Q: What is the target, and where does the binder sit?

A: The target is Piso0_001118, a protein from Debaryomycetaceae. A 76-residue minibinder lays its first and third helices against strands and loops, where a hydrophobic patch is bordered by positive charges. The structures are predicted, and every change in binding is a computational model's assessment of them, not a measurement.

Q: Here is the target: MSINTVDLKQDYDLPVNDRGELPFDLMEFETIKYISKTARQSFELRLTRGEQGRSINIRAKDGCVYITNKRLLFITASSGDVTSFALYLSVLPKIQFIHKVVAPWFGANYWEFLFHTNPSISTAFDGLPMDTYFTGSFVFSDGGTFEFYKVFDELLQDIKNNPDIDENLPRYTP

And here is the starting binder: EEEEEESSESSESSQQRQFIMYLFEEVQEEAEESGDEDLKRRVEEIEKKIDAGEIDDNLAFAVWDLLDEIEEEADQ

Folding the sequences together gives this model.
Amino acid sequence: MSINTVDLKQDYDLPVNDRGELPFDLMEFETIKYISKTARQSFELRLTRGEQGRSINIRAKDGCVYITNKRLLFITASSGDVTSFALYLSVLPKIQFIHKVVAPWFGANYWEFLFHTNPSISTAFDGLPMDTYFTGSFVFSDGGTFEFYKVFDELLQDIKNNPDIDENLPRYTP
Amino acid sequence: EEEEEESSESSESSQQRQFIMYLFEEVQEEAEESGDEDLKRRVEEIEKKIDAGEIDDNLAFAVWDLLDEIEEEADQ
Repeated sequence: MSINTVDLKQDYDLPVNDRGELPFDLMEFETIKYISKTARQSFELRLTRGEQGRSINIRAKDGCVYITNKRLLFITASSGDVTSFALYLSVLPKIQFIHKVVAPWFGANYWEFLFHTNPSISTAFDGLPMDTYFTGSFVFSDGGTFEFYKVFDELLQDIKNNPDIDENLPRYTP
Repeated sequence: EEEEEESSESSESSQQRQFIMYLFEEVQEEAEESGDEDLKRRVEEIEKKIDAGEIDDNLAFAVWDLLDEIEEEADQ
């Protein structure tokens, strides 16, 4: 997981520009799997447990969500503490990571995840303190939480079920 | 005979146990502070699973659900 590490194109637009181009360059063998239709998703990343005198709460009121075969991205549209958040799928089997959809009595459904910045995986967490428990969430103000969850969970389960698979190998092989 | 392999598997199980115990500590504190009998009973059920060595993803989600429930009540 990392904050502010996504290189945004100089004249980008969200979720894509008028020509349908992404605000970031794809890595080698990276393909898009999900793009939010609006910039009306919010992001929060906080300490899972409140601690005396220590508080980390990173928020963005609006932005776009992207899933690729390699990473989950949040790109802030107009208002936030960060410009980007990145979650790399290859790291998830190596750490304690859980996620779910929450459907509260009031308000929008949201996706929530919880992880530990395991110090034995030295460079997996850029911009975050090590050996720390975080809770993150995306609120989908225009709906679509379940559609997002389905795409993300299928990719995660695929990685967990096939840990020796080369991440560049497509799901369909001719 | 299998000390190295058991040590490796024990290390992964130990990391998951540490993860669950860290989350569970907040739930235990709230159960003591609130005096909520239902929460105390659910804490005891989780403690029994931990003592029995039933450390898995299902236990992690059970603890996480309790933590979310506590946070929802605090927002009221």

What happens with L to E at position 23 of the binder?

A: The mutant is strongly disfavored by the calculation. L23, in the first helix, rests against target L114, while the mutant has no reliable placement. Putting a charge beside that hydrophobic residue is probably costly.

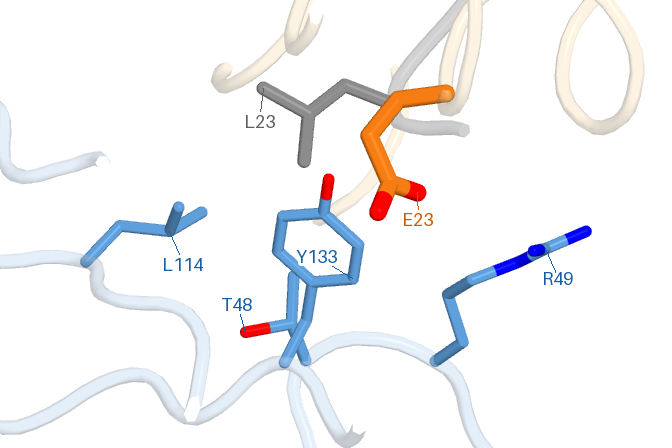
L to E at position 23, with the old side chain gray, the new one orange, and target residues, including R49, L114 and Y133, blue. Here and below, any dashes link polar atoms that lie close in one sampled model; the description keeps to bonds found in a majority of the models.

Q: And W to Q at position 64?

A: The calculation strongly disfavors it. From the third helix, W64 spans target I98, H99, K100, E112, F113 and L114. The mutant cannot be placed with confidence, suggesting that a smaller, polar glutamine cannot stand in for the broad ring.

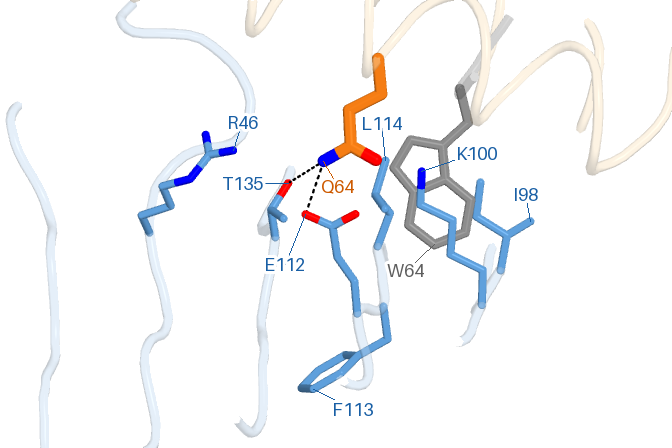
W to Q at position 64, near target I98, K100, E112 and L114.

Q: What about E to D at position 26, F to S at 61 and E to Y at 71?

A: Together they are disfavored. Originally, E26 and E71 form salt bridges with target R49 and R46, respectively, and F61 touches target I98. Shortening the acid, losing the ring or removing a charge could each matter, but the mutant's arrangement is uncertain.

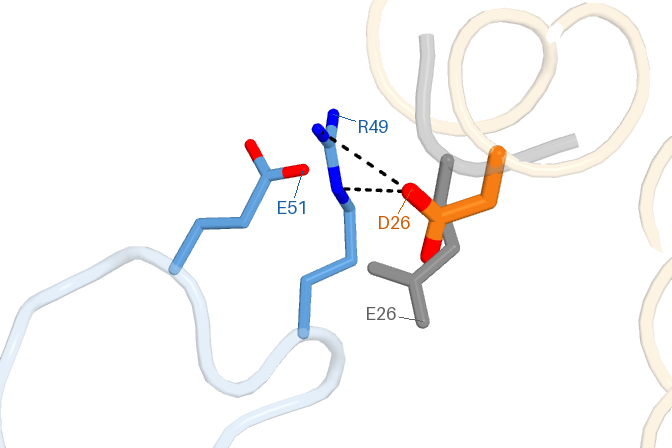
E to D at position 26, near target R49 and E51.

Q: How does E to R at position 71 fare?

A: The calculation is essentially indifferent, so the starting design stays. The salt bridge to target R46 becomes a close pairing of like charges, but R71 hydrogen-bonds to the backbone of target T48, which may compensate.

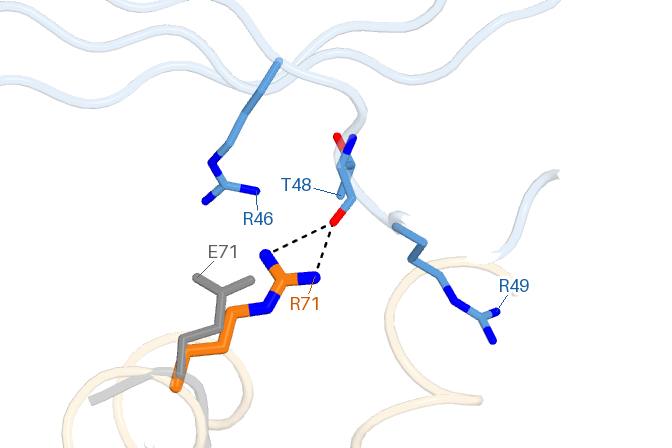
E to R at position 71, near target R46, T48 and R49.

Q: What of F to H at position 19, W to M at 64 and D to S at 65?

A: This mutant is heavily disfavored, and no dependable complex emerges. It alters F19, which nestles among target Q96, I98, L114, F115 and Y133, and removes both the W64 ring and the D65 salt bridge to target K100. No replacement can be blamed alone.

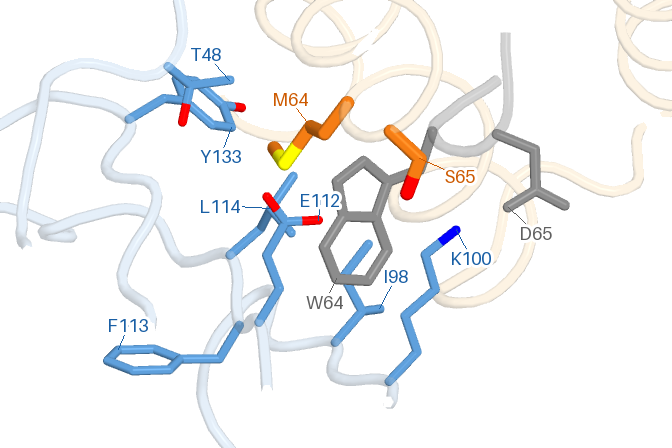
W to M at position 64 and D to S at 65, near target I98, K100 and L114.

Q: And E to K at position 26, D to Y at 68 and E to D at 71?

A: The calculation strongly disfavors the set. The original acids pair with target R49, K100 and R46, respectively. Reversing one charge, removing another and shortening the third acid plausibly spoils the match to this positive border, though the new contacts cannot be modelled reliably.

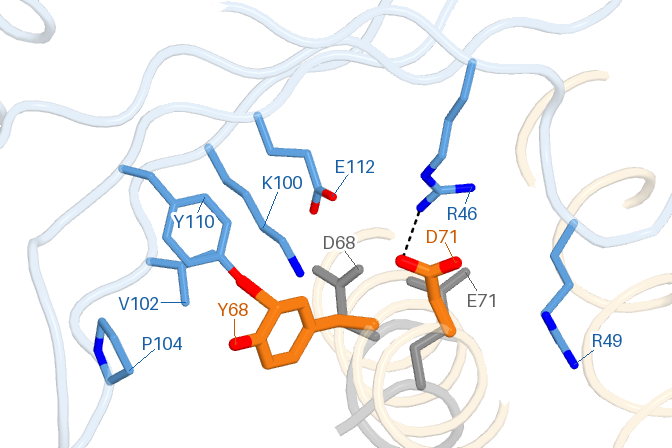
D to Y at position 68 and E to D at 71, near target R46, K100 and E112.

Q: What does F to L at position 19 do?

A: It is favored by the calculation and becomes the running best. L19 keeps contact with target Q96, I98, L114 and Y133, loses F115, and gains a backbone hydrogen bond to Q96. A smaller side chain that is still hydrophobic may let the first helix settle better.

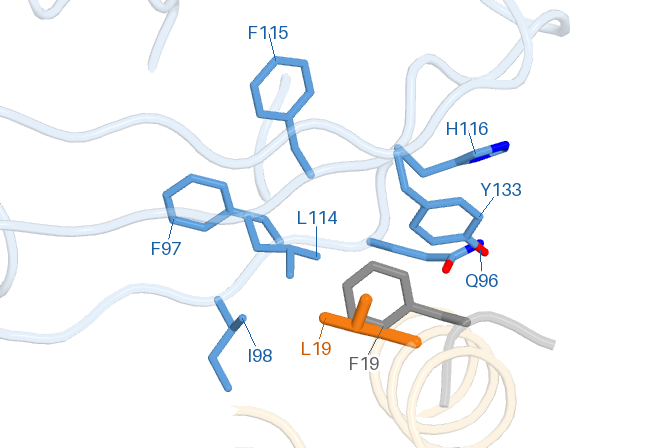
F to L at position 19, near target Q96, I98, L114 and Y133.

Q: On that design, what about D to G at position 68?

A: It is neither favored nor disfavored, and is not kept. D68 bridges to target K100 but also lies near the negative target E112. Glycine makes no lasting contact, so lost attraction and relieved repulsion may cancel. Binder F61 also gains contact with target H99.

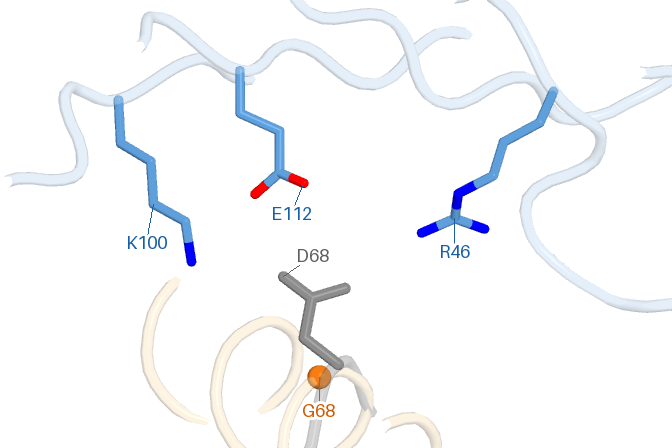
D to G at position 68, near target R46, K100 and E112.

Q: And Q to E at position 15?

A: The calculation sees little difference, so Q15 stays. This first-helix glutamine lies against target I95 and Q96. Glutamate loses I95 but adds a backbone hydrogen bond to Q96, apparently an even trade.

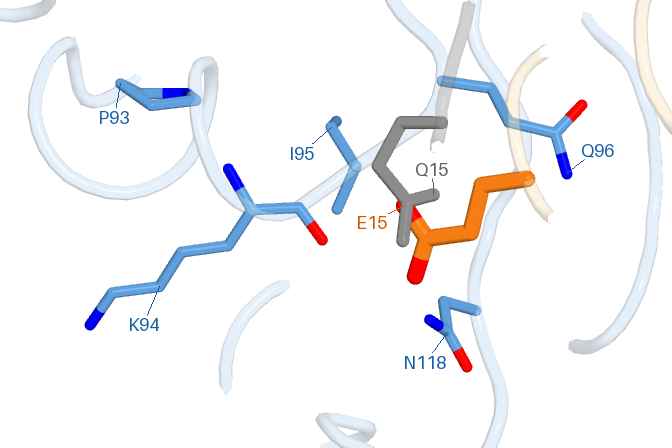
Q to E at position 15, near target I95 and Q96.

Q: How about E to T at position 6, E to R at 26 and F to V at 61?

A: The mutant comes out about level and is set aside. Position 6, in a loop, has no stable contact either way. R26 loses the salt bridge and only grazes target R49 and G50, while V61 just brushes target I98, H99 and K100. Binder L23 loses its packing on target L114, and E71 its bridge to R46. A new salt bridge from binder D57 to target K160 may offset some of this, but the contacts do not fully explain the tie.

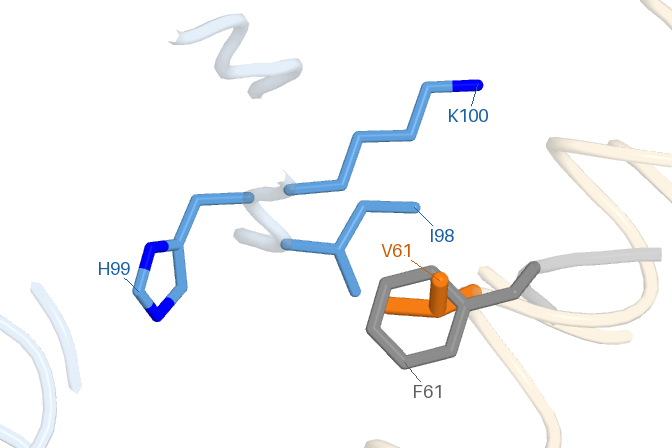
F to V at position 61, near target I98, H99 and K100.

Q: What happens with E to Q at position 71?

A: The calculation favors it, and Q71 joins L19 in the running best. The salt bridge gives way to hydrogen bonds with target R46 and the T48 backbone. The neutral amide seems to reach T48 as arginine does, without setting a positive charge beside R46.

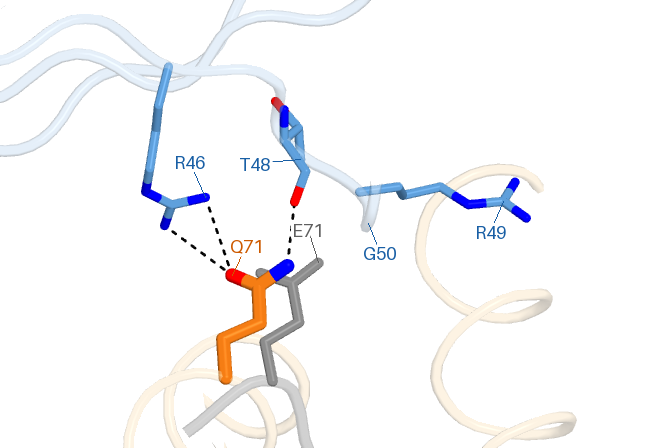
E to Q at position 71, near target R46 and T48.

Q: And E to Q at position 12, Q to E at 18 and E to D at 30?

A: This first-helix combination is favored, and all three are carried forward. Positions 12 and 30 start without stable contacts; now Q12 hydrogen-bonds to the backbone of target K160, and D30 forms a salt bridge with target R49. E18 keeps the hydrogen bond to target Q96 and adds packing there. These gains presumably outweigh binder L19 losing target Y133 and binder Y22 losing target R49, though their shares cannot be separated.

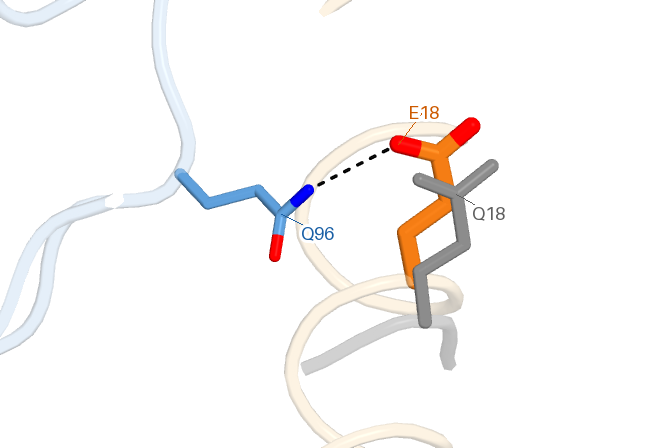
Q to E at position 18, near target Q96.

Q: What about Q to M at position 15, E to F at 26 and F to H at 61?

A: The calculation has no clear preference, so the running best stands. M15 still lies against target K94, I95 and Q96, but lacks the hydrogen bonds that Q15 now makes to the P93 and K94 backbone. F26 touches target R49 without a salt bridge. H61 keeps target I98 and trades K100 for a hydrogen bond to the H99 backbone, while binder Q71 loses its bond to T48. Retained packing may cushion the polar losses.

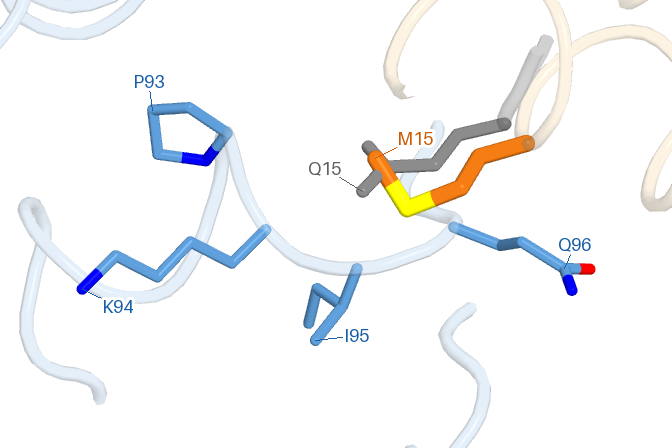
Q to M at position 15, near target P93, K94, I95 and Q96.

Q: How does E to A at position 72 fare?

A: It is neither favored nor disfavored, and E72 stays. Neither residue steadily engages the target from this third-helix position, which likely explains the result.

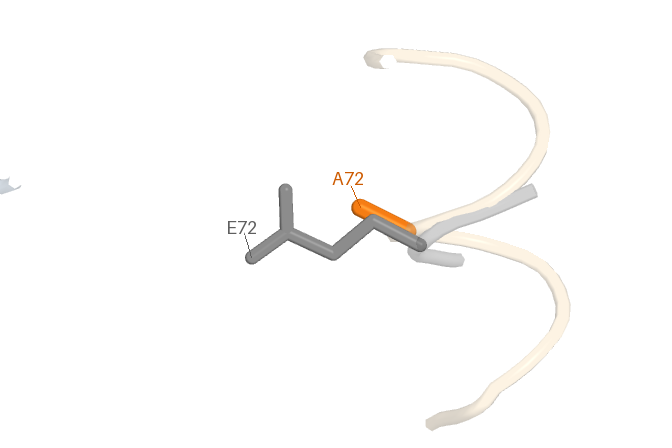
E to A at position 72, with no target residue close enough to draw.

Q: And E to K at position 33?

A: The calculation rates it about the same, so it is not kept. This first-helix position has no lasting target contact with either charge. Binder Y22 gains contact with target T48, to no evident benefit.

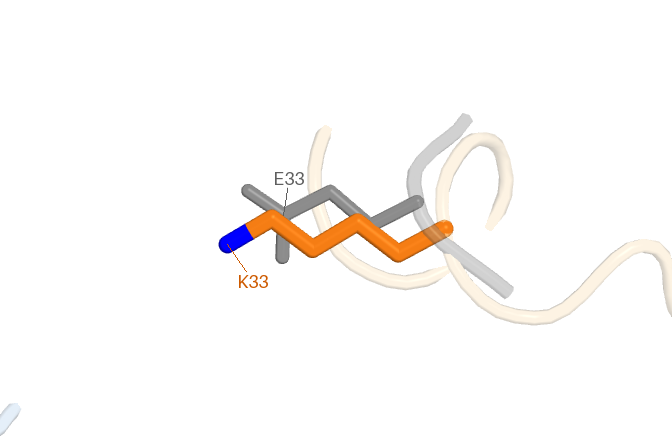
E to K at position 33, with no target residue near enough to show.

Q: Which design is best overall?

A: The one carrying Q12, E18, L19, D30 and Q71, which the calculation strongly favors over the start and whose interface is confidently predicted.

Its sequence is: EEEEEESSESSQSSQQRELIMYLFEEVQEDAEESGDEDLKRRVEEIEKKIDAGEIDDNLAFAVWDLLDEIQEEADQ

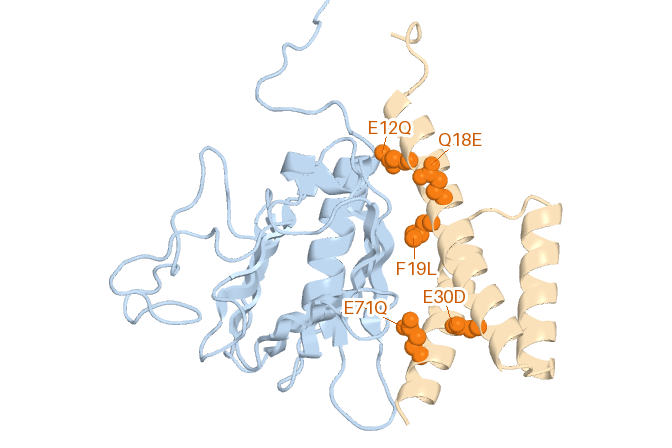
The final complex, with the target pale blue, the binder pale orange, and side chains that differ from the start as orange spheres.

Q: What does this target want from a binder?

A: The predictions favor a hydrophobic center: a broad tryptophan at position 64 across the target's strands, leucine over phenylalanine at 19 beside target Q96 and I98, and supporting packing from Y22 and F61. Around it, the favored design has acids at 26 and 30 facing target R49, and at 65 and 68 facing target K100, although 26, 61 and 68 tolerate some replacements. Neutral glutamine is preferred at 71, near target T48, while Q12, Q15 and E18 supply hydrogen bonds along the first helix. The predictions argue against an acid at 23, a smaller polar residue at 64, and altering the acids at 26, 68 and 71 all at once.